# Reading a minibinder's interface with a sigma-70 domain

The starting design is a 94-residue helical minibinder that lays its helices 2 and 3 against an RNA polymerase sigma-70 region 2 domain-containing protein from Agathobacter.

Target sequence: MNEKISDQKIVRHYLDRLESAILETKNKYGKLINLIAYNILCSKNDADEYENDTYLNVWNSIPPNEPENLKAYCLRISRNLAIKRYRYNSAQKRDNSKQLSLEK

Starting design: EDEEEEEDEEDEDEDEEADLEWILILLRAYYRRILEAARDGKLDEEYVERLKARFKQILDEIIENFDEESKKKAKELAKRFWDEYDRLVERLFQ

This is the structural model for those sequences.
Amino acid sequence: MNEKISDQKIVRHYLDRLESAILETKNKYGKLINLIAYNILCSKNDADEYENDTYLNVWNSIPPNEPENLKAYCLRISRNLAIKRYRYNSAQKRDNSKQLSLEK
Amino acid sequence: EDEEEEEDEEDEDEDEEADLEWILILLRAYYRRILEAARDGKLDEEYVERLKARFKQILDEIIENFDEESKKKAKELAKRFWDEYDRLVERLFQ
Repeated sequence: MNEKISDQKIVRHYLDRLESAILETKNKYGKLINLIAYNILCSKNDADEYENDTYLNVWNSIPPNEPENLKAYCLRISRNLAIKRYRYNSAQKRDNSKQLSLEK
Repeated sequence: EDEEEEEDEEDEDEDEEADLEWILILLRAYYRRILEAARDGKLDEEYVERLKARFKQILDEIIENFDEESKKKAKELAKRFWDEYDRLVERLFQ
């Protein structure tokens, strides 16, 4: 078994524009990210797309960001993506998007 | 005409609100999965135990990254939902 690469080394690979950083991130955190998405979205295709969107956002934001905690960084991005999808699909309490979709 | 940039501070409020909304989305998703399993005749104690353990693990990992005040608030919120859901699930097995 390969030793798990450290978060600090993965961030360095992002900074060096090495695409292997994406797979390294997936190996450490992909199951968690996908599990979160699947249990919210209940669709394998949507969860996979959500996971890939997370990596794209990480890739495009490092640089200039240099997170000390890659796990927390990925989870923050994942949170924002999940909330966007949830609000778009199902607005139950406060619904400004209802006014946007009902504008006539 | 004297308009300064006072809307930049809303990002912090939205970030805290987003953290709590995320927790609520996950808690409600747990119970929705329970209700769907019951409706389909697939609910059993092993399913509930595994699903709850999975959602608790997810929530713990997420909450661990919150500020101390947000962490306390999120833990209190989650505890109230877990207690309520445990009672509701027990009734589904009756």

On binder helix 2, Asp15 and Asp19 form salt bridges with target Arg79, and Glu21 with Arg87. Trp22, Ile25 and Leu26 cover a largely nonpolar patch that includes target Ile36, Ile40, Leu75 and Tyr86. On binder helix 3, Ile58 rests against target Leu35 and Ile36, while Glu61 pairs with Lys71.

All structures are computed, and every statement about binding is a prediction from a modelled interface, not a measurement. Each step edits the working design, meaning the best one so far.

## The nonpolar patch and its charged rim

Q: What does I25T + I62E do to the starting design?

A: Predicted affinity falls sharply, and both edits are dropped. Binder Ile25 lies against target Ile40 and Tyr86, and Ile62 grazes Ile36. The variant has no reliable pose, so its contacts are unknown. A smaller polar side chain and a charge probably suit this greasy surface poorly, though their effects cannot be separated.

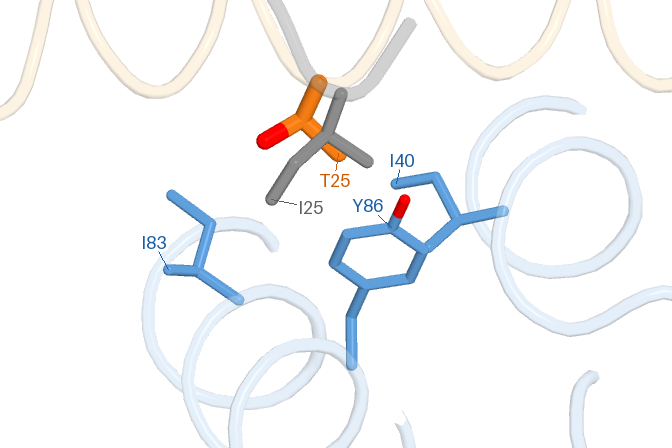
I25T beside target Ile40, Ile83 and Tyr86, with the old side chain gray, the new one orange and target residues blue. The close-ups each come from a single predicted structure, whose polar contacts are dashed; the text goes by what most predictions agree on, which may be fewer bonds.

Q: How does D15Y + E61D fare?

A: The modelled interface deteriorates badly, again with no trustworthy pose, so the starting design stays. Tyrosine lacks the charge that binder Asp15 offers target Arg79. Aspartate at 61 keeps its charge but may be too short to reach target Lys71.

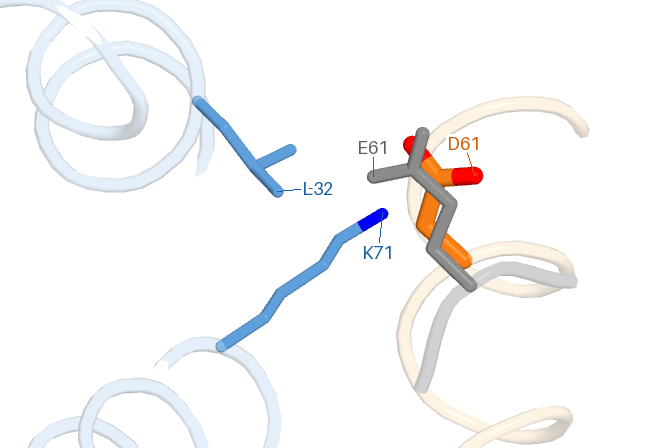
E61D with target Leu32 and Lys71.

Q: What follows from D19W + E61Q?

A: Predicted affinity decreases, and the pair is set aside. Binder Trp19 spreads over target Leu75, Arg76 and Arg79 but gives up the salt bridge to Arg79. Gln61 still touches target Leu32 but loses the bridge to Lys71. Elsewhere, binder Asp15 reaches target Arg76 and Ile25 reaches Ile83, yet the added contacts apparently do not repay the lost charge pairing.

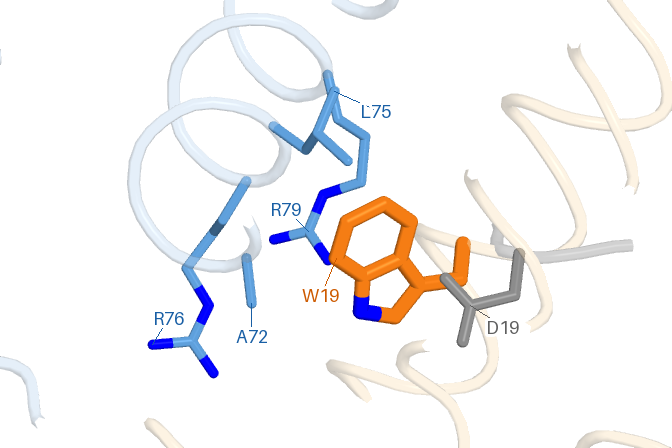
D19W with target Ala72, Leu75, Arg76 and Arg79.

## Behind and around the contact face

Q: What is the effect of V48A, in binder helix 3?

A: It is expected to help, and it enters the working design. Neither valine nor alanine makes a lasting target contact here. Elsewhere, binder Asp15 gains a salt bridge to target Arg76 and a backbone hydrogen bond to Arg79, Ile25 gains Ile83, and Asn65 loses Ala72. The smaller, helix-favoring residue may let the binder settle differently, but no direct contact explains the result.

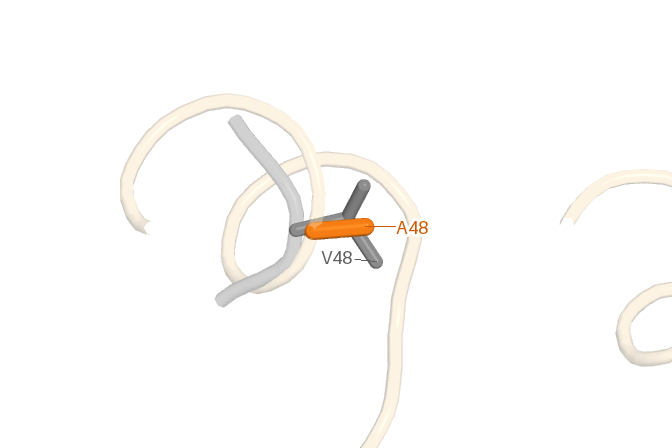
V48A, with the old binder laid onto the new pose and no target residue near enough to draw.

Q: What happens with D15F + R54K?

A: Predicted affinity falls steeply, and neither edit is kept. Binder Phe15 merely leans on target Arg76, where aspartate bridges both Arg76 and Arg79. Arg54, on helix 3, hydrogen-bonds to target Asn39 in the working design, whereas lysine hardly reaches it. Binder Arg32 also loses its hydrogen bond to the backbone of target Ile40. Either edit could be responsible.

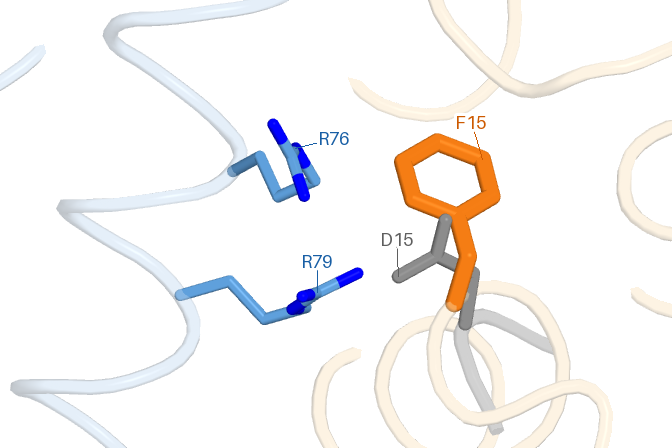
D15F with target Arg76 and Arg79.

Q: And with D15E + L26F?

A: Predicted affinity is about level, so the working design stands. Binder Glu15 holds on to target Arg79 but not Arg76. Phe26 adds target Ile36 to leucine's contact with Ile40, while binder Ile58 leaves Asn39. Keeping an acid at 15 and a hydrophobe at 26 seems tolerable, although small effects could cancel.

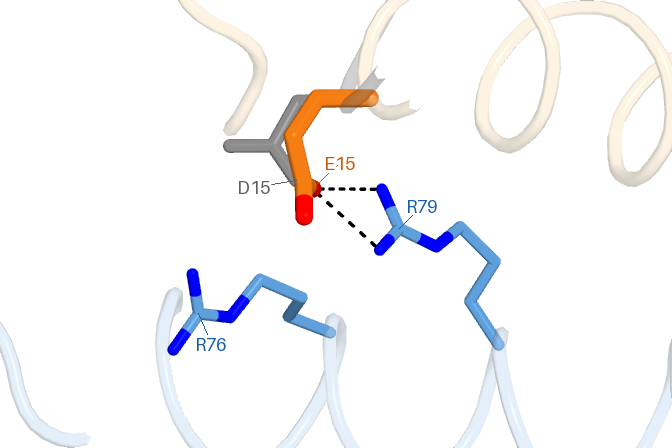
D15E with target Arg76 and Arg79.

## Along the two binding helices

Q: How does R28V change the prediction?

A: This helix 2 edit is expected to hurt and is discarded. Binder Arg28 only brushes target Tyr86, and valine makes no lasting contact. Binder Arg54 also loses its hydrogen bond to target Asn39. Arginine's reach may matter, or valine may suit the helix less well; so faint a contact hardly explains the loss alone.

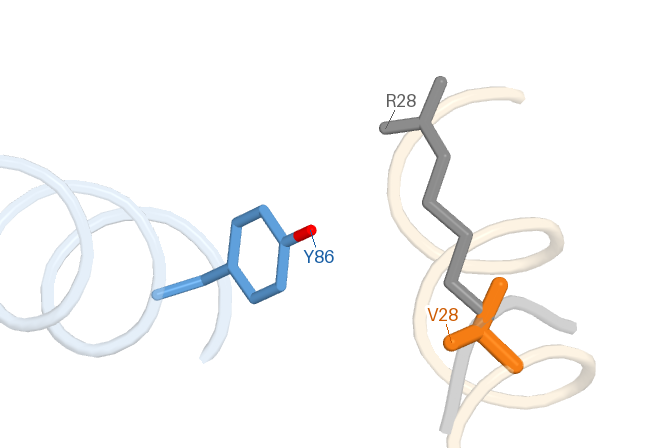
R28V with target Tyr86.

Q: What comes of A18D + W22F?

A: Predicted affinity rises, and both edits carry forward. Binder Asp18 touches target Ile83 as well as Arg79, placing negative charge near that arginine without a modelled salt bridge. Phe22 retains target Ile36 and Arg79 and trades Leu75 for Ala82, so the smaller ring may fit more snugly. Binder Glu61 now also packs against target Lys71, while Ile58 loses Asn39. The credit belongs to the pair.

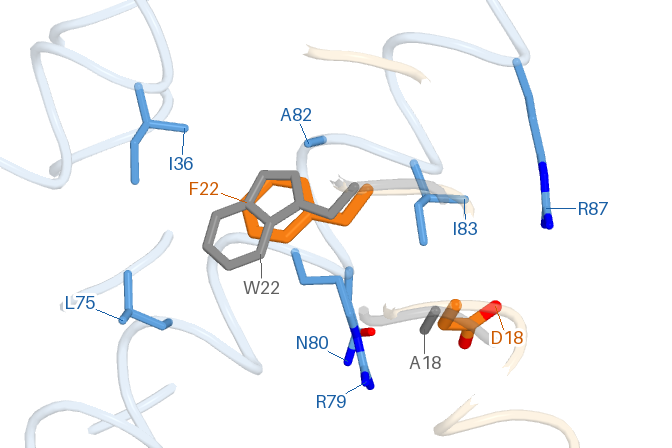
W22F and A18D with target Ile36, Leu75, Arg79, Asn80, Ala82, Ile83 and Arg87.

Q: Where does L35Y + I58K leave the design?

A: The modelled interface deteriorates greatly, and the edits are dropped. Binder position 35, in helix 2, stays off the target with either side chain. Lys58 touches target Leu32 as well as Leu35, but that sets a charge among leucines, which is probably costly. Tyr35 could also disturb the binder's own packing.

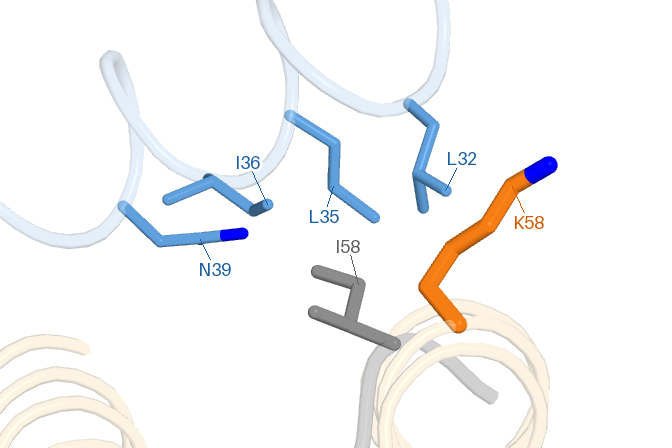
I58K with target Leu32, Leu35, Ile36 and Asn39.

Q: What does D15E + D86A do?

A: Predicted affinity hardly moves, and neither edit is adopted. Binder Glu15 keeps the salt bridge to target Arg79, losing the Arg76 bridge and the backbone hydrogen bond. Binder position 86, in helix 4, has no steady target contact before or after. Pairing with Arg79 may be enough at 15.

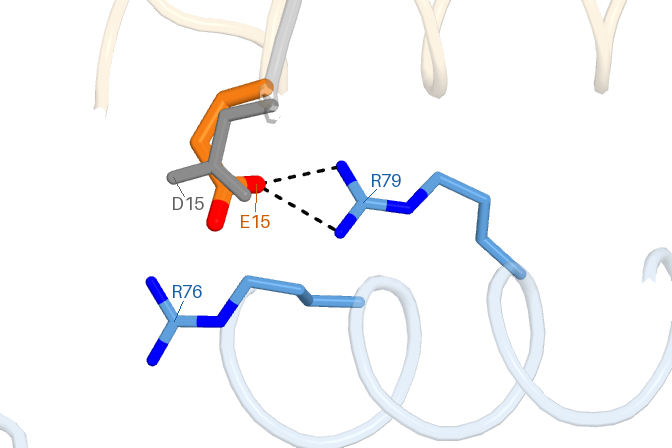
D15E with target Arg76 and Arg79.

Q: What is the outcome of E21M + R28P?

A: Predicted affinity decreases, leaving the working design unchanged. Binder Met21 lies against target Ile83 and Tyr86 but cannot form glutamate's salt bridge with Arg87. Arg28 by now hydrogen-bonds to target Tyr86 and touches Leu102, and proline does neither. Proline also lacks a backbone NH and may distort helix 2.

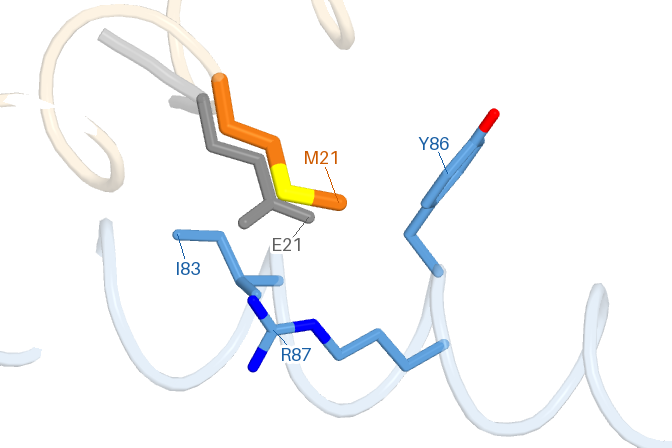
E21M with target Ile83, Tyr86 and Arg87.

## The arginine patch and the periphery

Q: How does D19N + Y30H turn out?

A: The modelled interface improves, and both edits join the working design. Binder Asn19 hydrogen-bonds to target Arg79 in place of a salt bridge. Position 30, also in helix 2, stays clear of the target, and binder Phe55 loses target Asn39. With Asp15 and Asp18 nearby, a neutral residue may ease crowding of negative charge while still holding Arg79. His30 could also contribute indirectly.

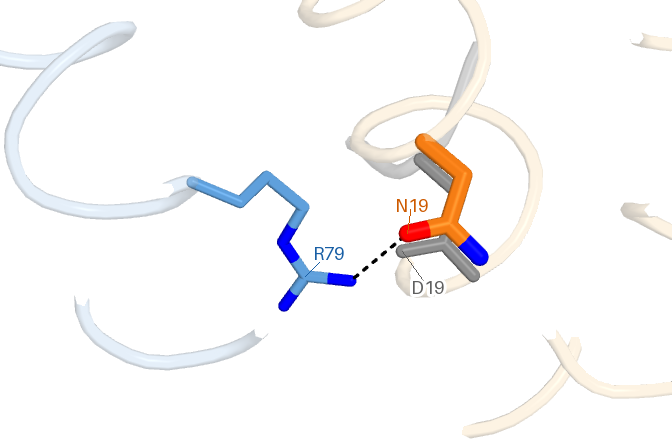
D19N with target Arg79.

Q: What about D15E + L51E?

A: Predicted affinity stays much the same, so the pair is not kept. Binder Glu15 bridges target Arg76 and Arg79 just as aspartate does, and position 51 in helix 3 makes no lasting target contact. Binder Arg33 gains target Cys42 while Arg28 loses its hydrogen bond to Tyr86, with no evident net effect.

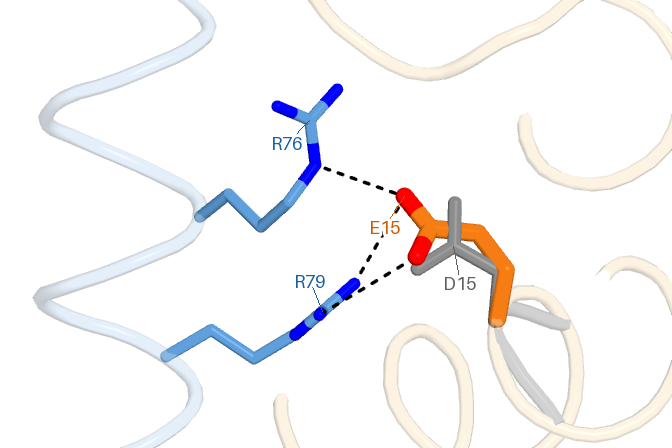
D15E with target Arg76 and Arg79, the old binder laid onto the new pose.

Q: What does D2G do?

A: The modelled interface is essentially unchanged, and Asp2 remains. This loop position near the binder's N-terminus has no steady target contact with either residue, which probably explains the indifference.

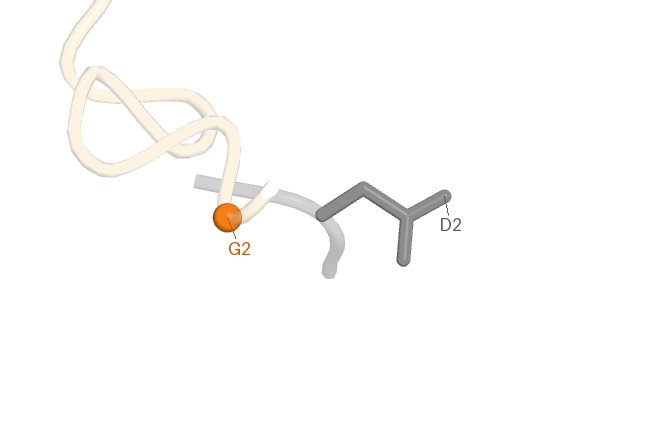
D2G, with the old binder laid onto the new pose and no target residue in drawing range.

Q: What results from E9D + E61R?

A: The pair is expected to hurt severely and is discarded. Binder position 9 lies in a loop and stays off the target. Arg61 still touches target Leu32 but loses both the packing and the salt bridge with Lys71. Placing like charges together is the likelier cause, though no step tests it alone.

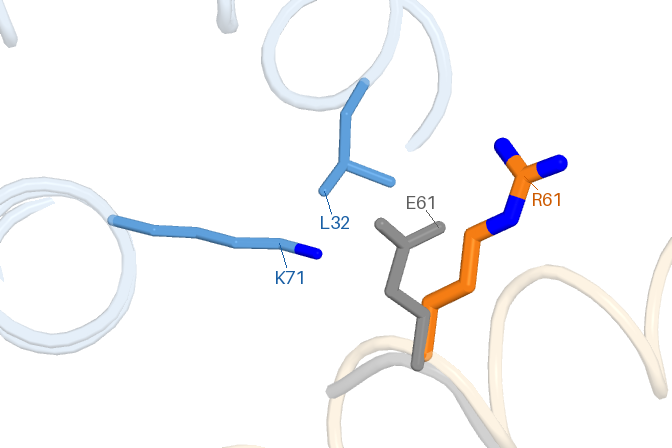
E61R with target Leu32 and Lys71.

Q: How does E3F + D15E compare?

A: Predicted affinity holds roughly steady, and the working design stays. In binder helix 1, Phe3 finds no more of the target than glutamate does. Glu15 preserves the salt bridges to target Arg76 and Arg79, so the interface chemistry is much as before.

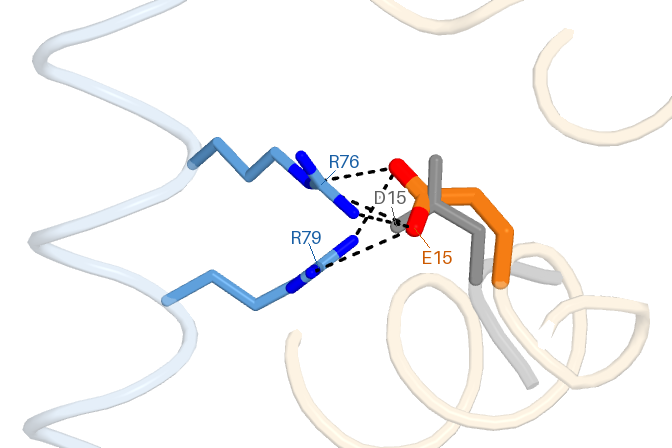
D15E with target Arg76 and Arg79.

Q: And E7F + D15E?

A: There is no clear change in predicted affinity, and the edits are left behind. Binder position 7, also in helix 1, remains out of steady contact. Glu15 bridges only target Arg79 here, again suggesting that the Arg76 pairing is dispensable.

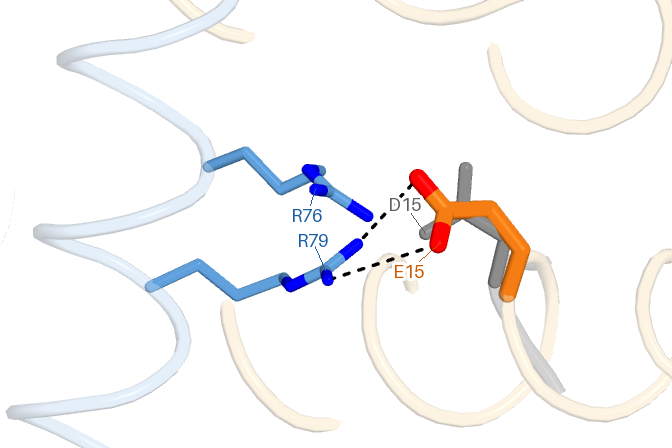
D15E with target Arg76 and Arg79.

Q: What is the effect of E17W + I25M?

A: Predicted affinity falls, and neither edit is retained. Binder position 17, in helix 2, makes no lasting target contact either way. Met25 keeps target Ile83 and Tyr86 but exchanges Ile40 for Ala82, and binder Arg28 loses its hydrogen bond to Tyr86. Branched isoleucine may fill this site better than flexible methionine, though Trp17 could share the cost.

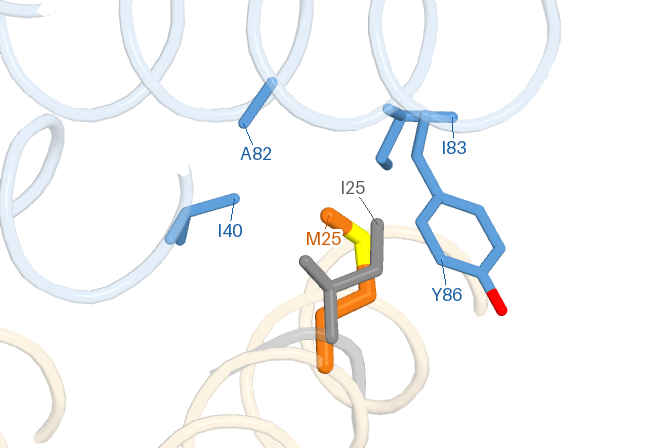
I25M with target Ile40, Ala82, Ile83 and Tyr86.

## What the target wants from a binder

The best design carries A18D + D19N + W22F + Y30H + V48A. Its predicted affinity is far above that of the start, and its interface is modelled with confidence.

Final design: EDEEEEEDEEDEDEDEEDNLEFILILLRAHYRRILEAARDGKLDEEYAERLKARFKQILDEIIENFDEESKKKAKELAKRFWDEYDRLVERLFQ

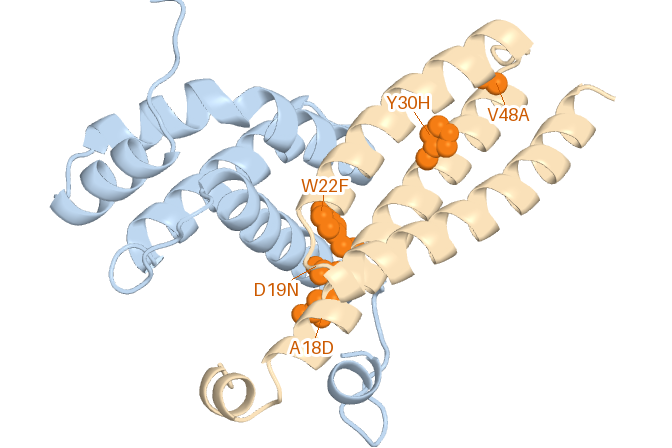
The whole final complex, with the target pale blue, the binder pale orange and side chains that differ from the start as orange spheres.

The predictions favor a nonpolar center. Binder Phe22, Ile25 and Leu26 cover target Ile36, Ile40, Ala82, Ile83 and Tyr86, while Ile58 and Ile62 meet Leu35 and Ile36.

Around it, they favor acids facing the target's basic residues: aspartate or glutamate at binder position 15 for Arg79 and Arg76, Glu21 for Arg87, and Glu61 for Lys71. Binder Asp18 and neutral Asn19 complete the setting for Arg79, and Arg28 reaches target Tyr86. Away from the contact face, Ala48 is favored, while the edits at 2, 3 and 7 bring no predicted gain.

The predictions argue against polar or charged residues at binder positions 25, 58 and 62, aromatics at 15 and 19, methionine at 21 or 25, valine or proline at 28, and shortening, neutralizing or reversing Glu61. Most of this evidence comes from paired edits, so it supports the overall pattern more firmly than any single substitution.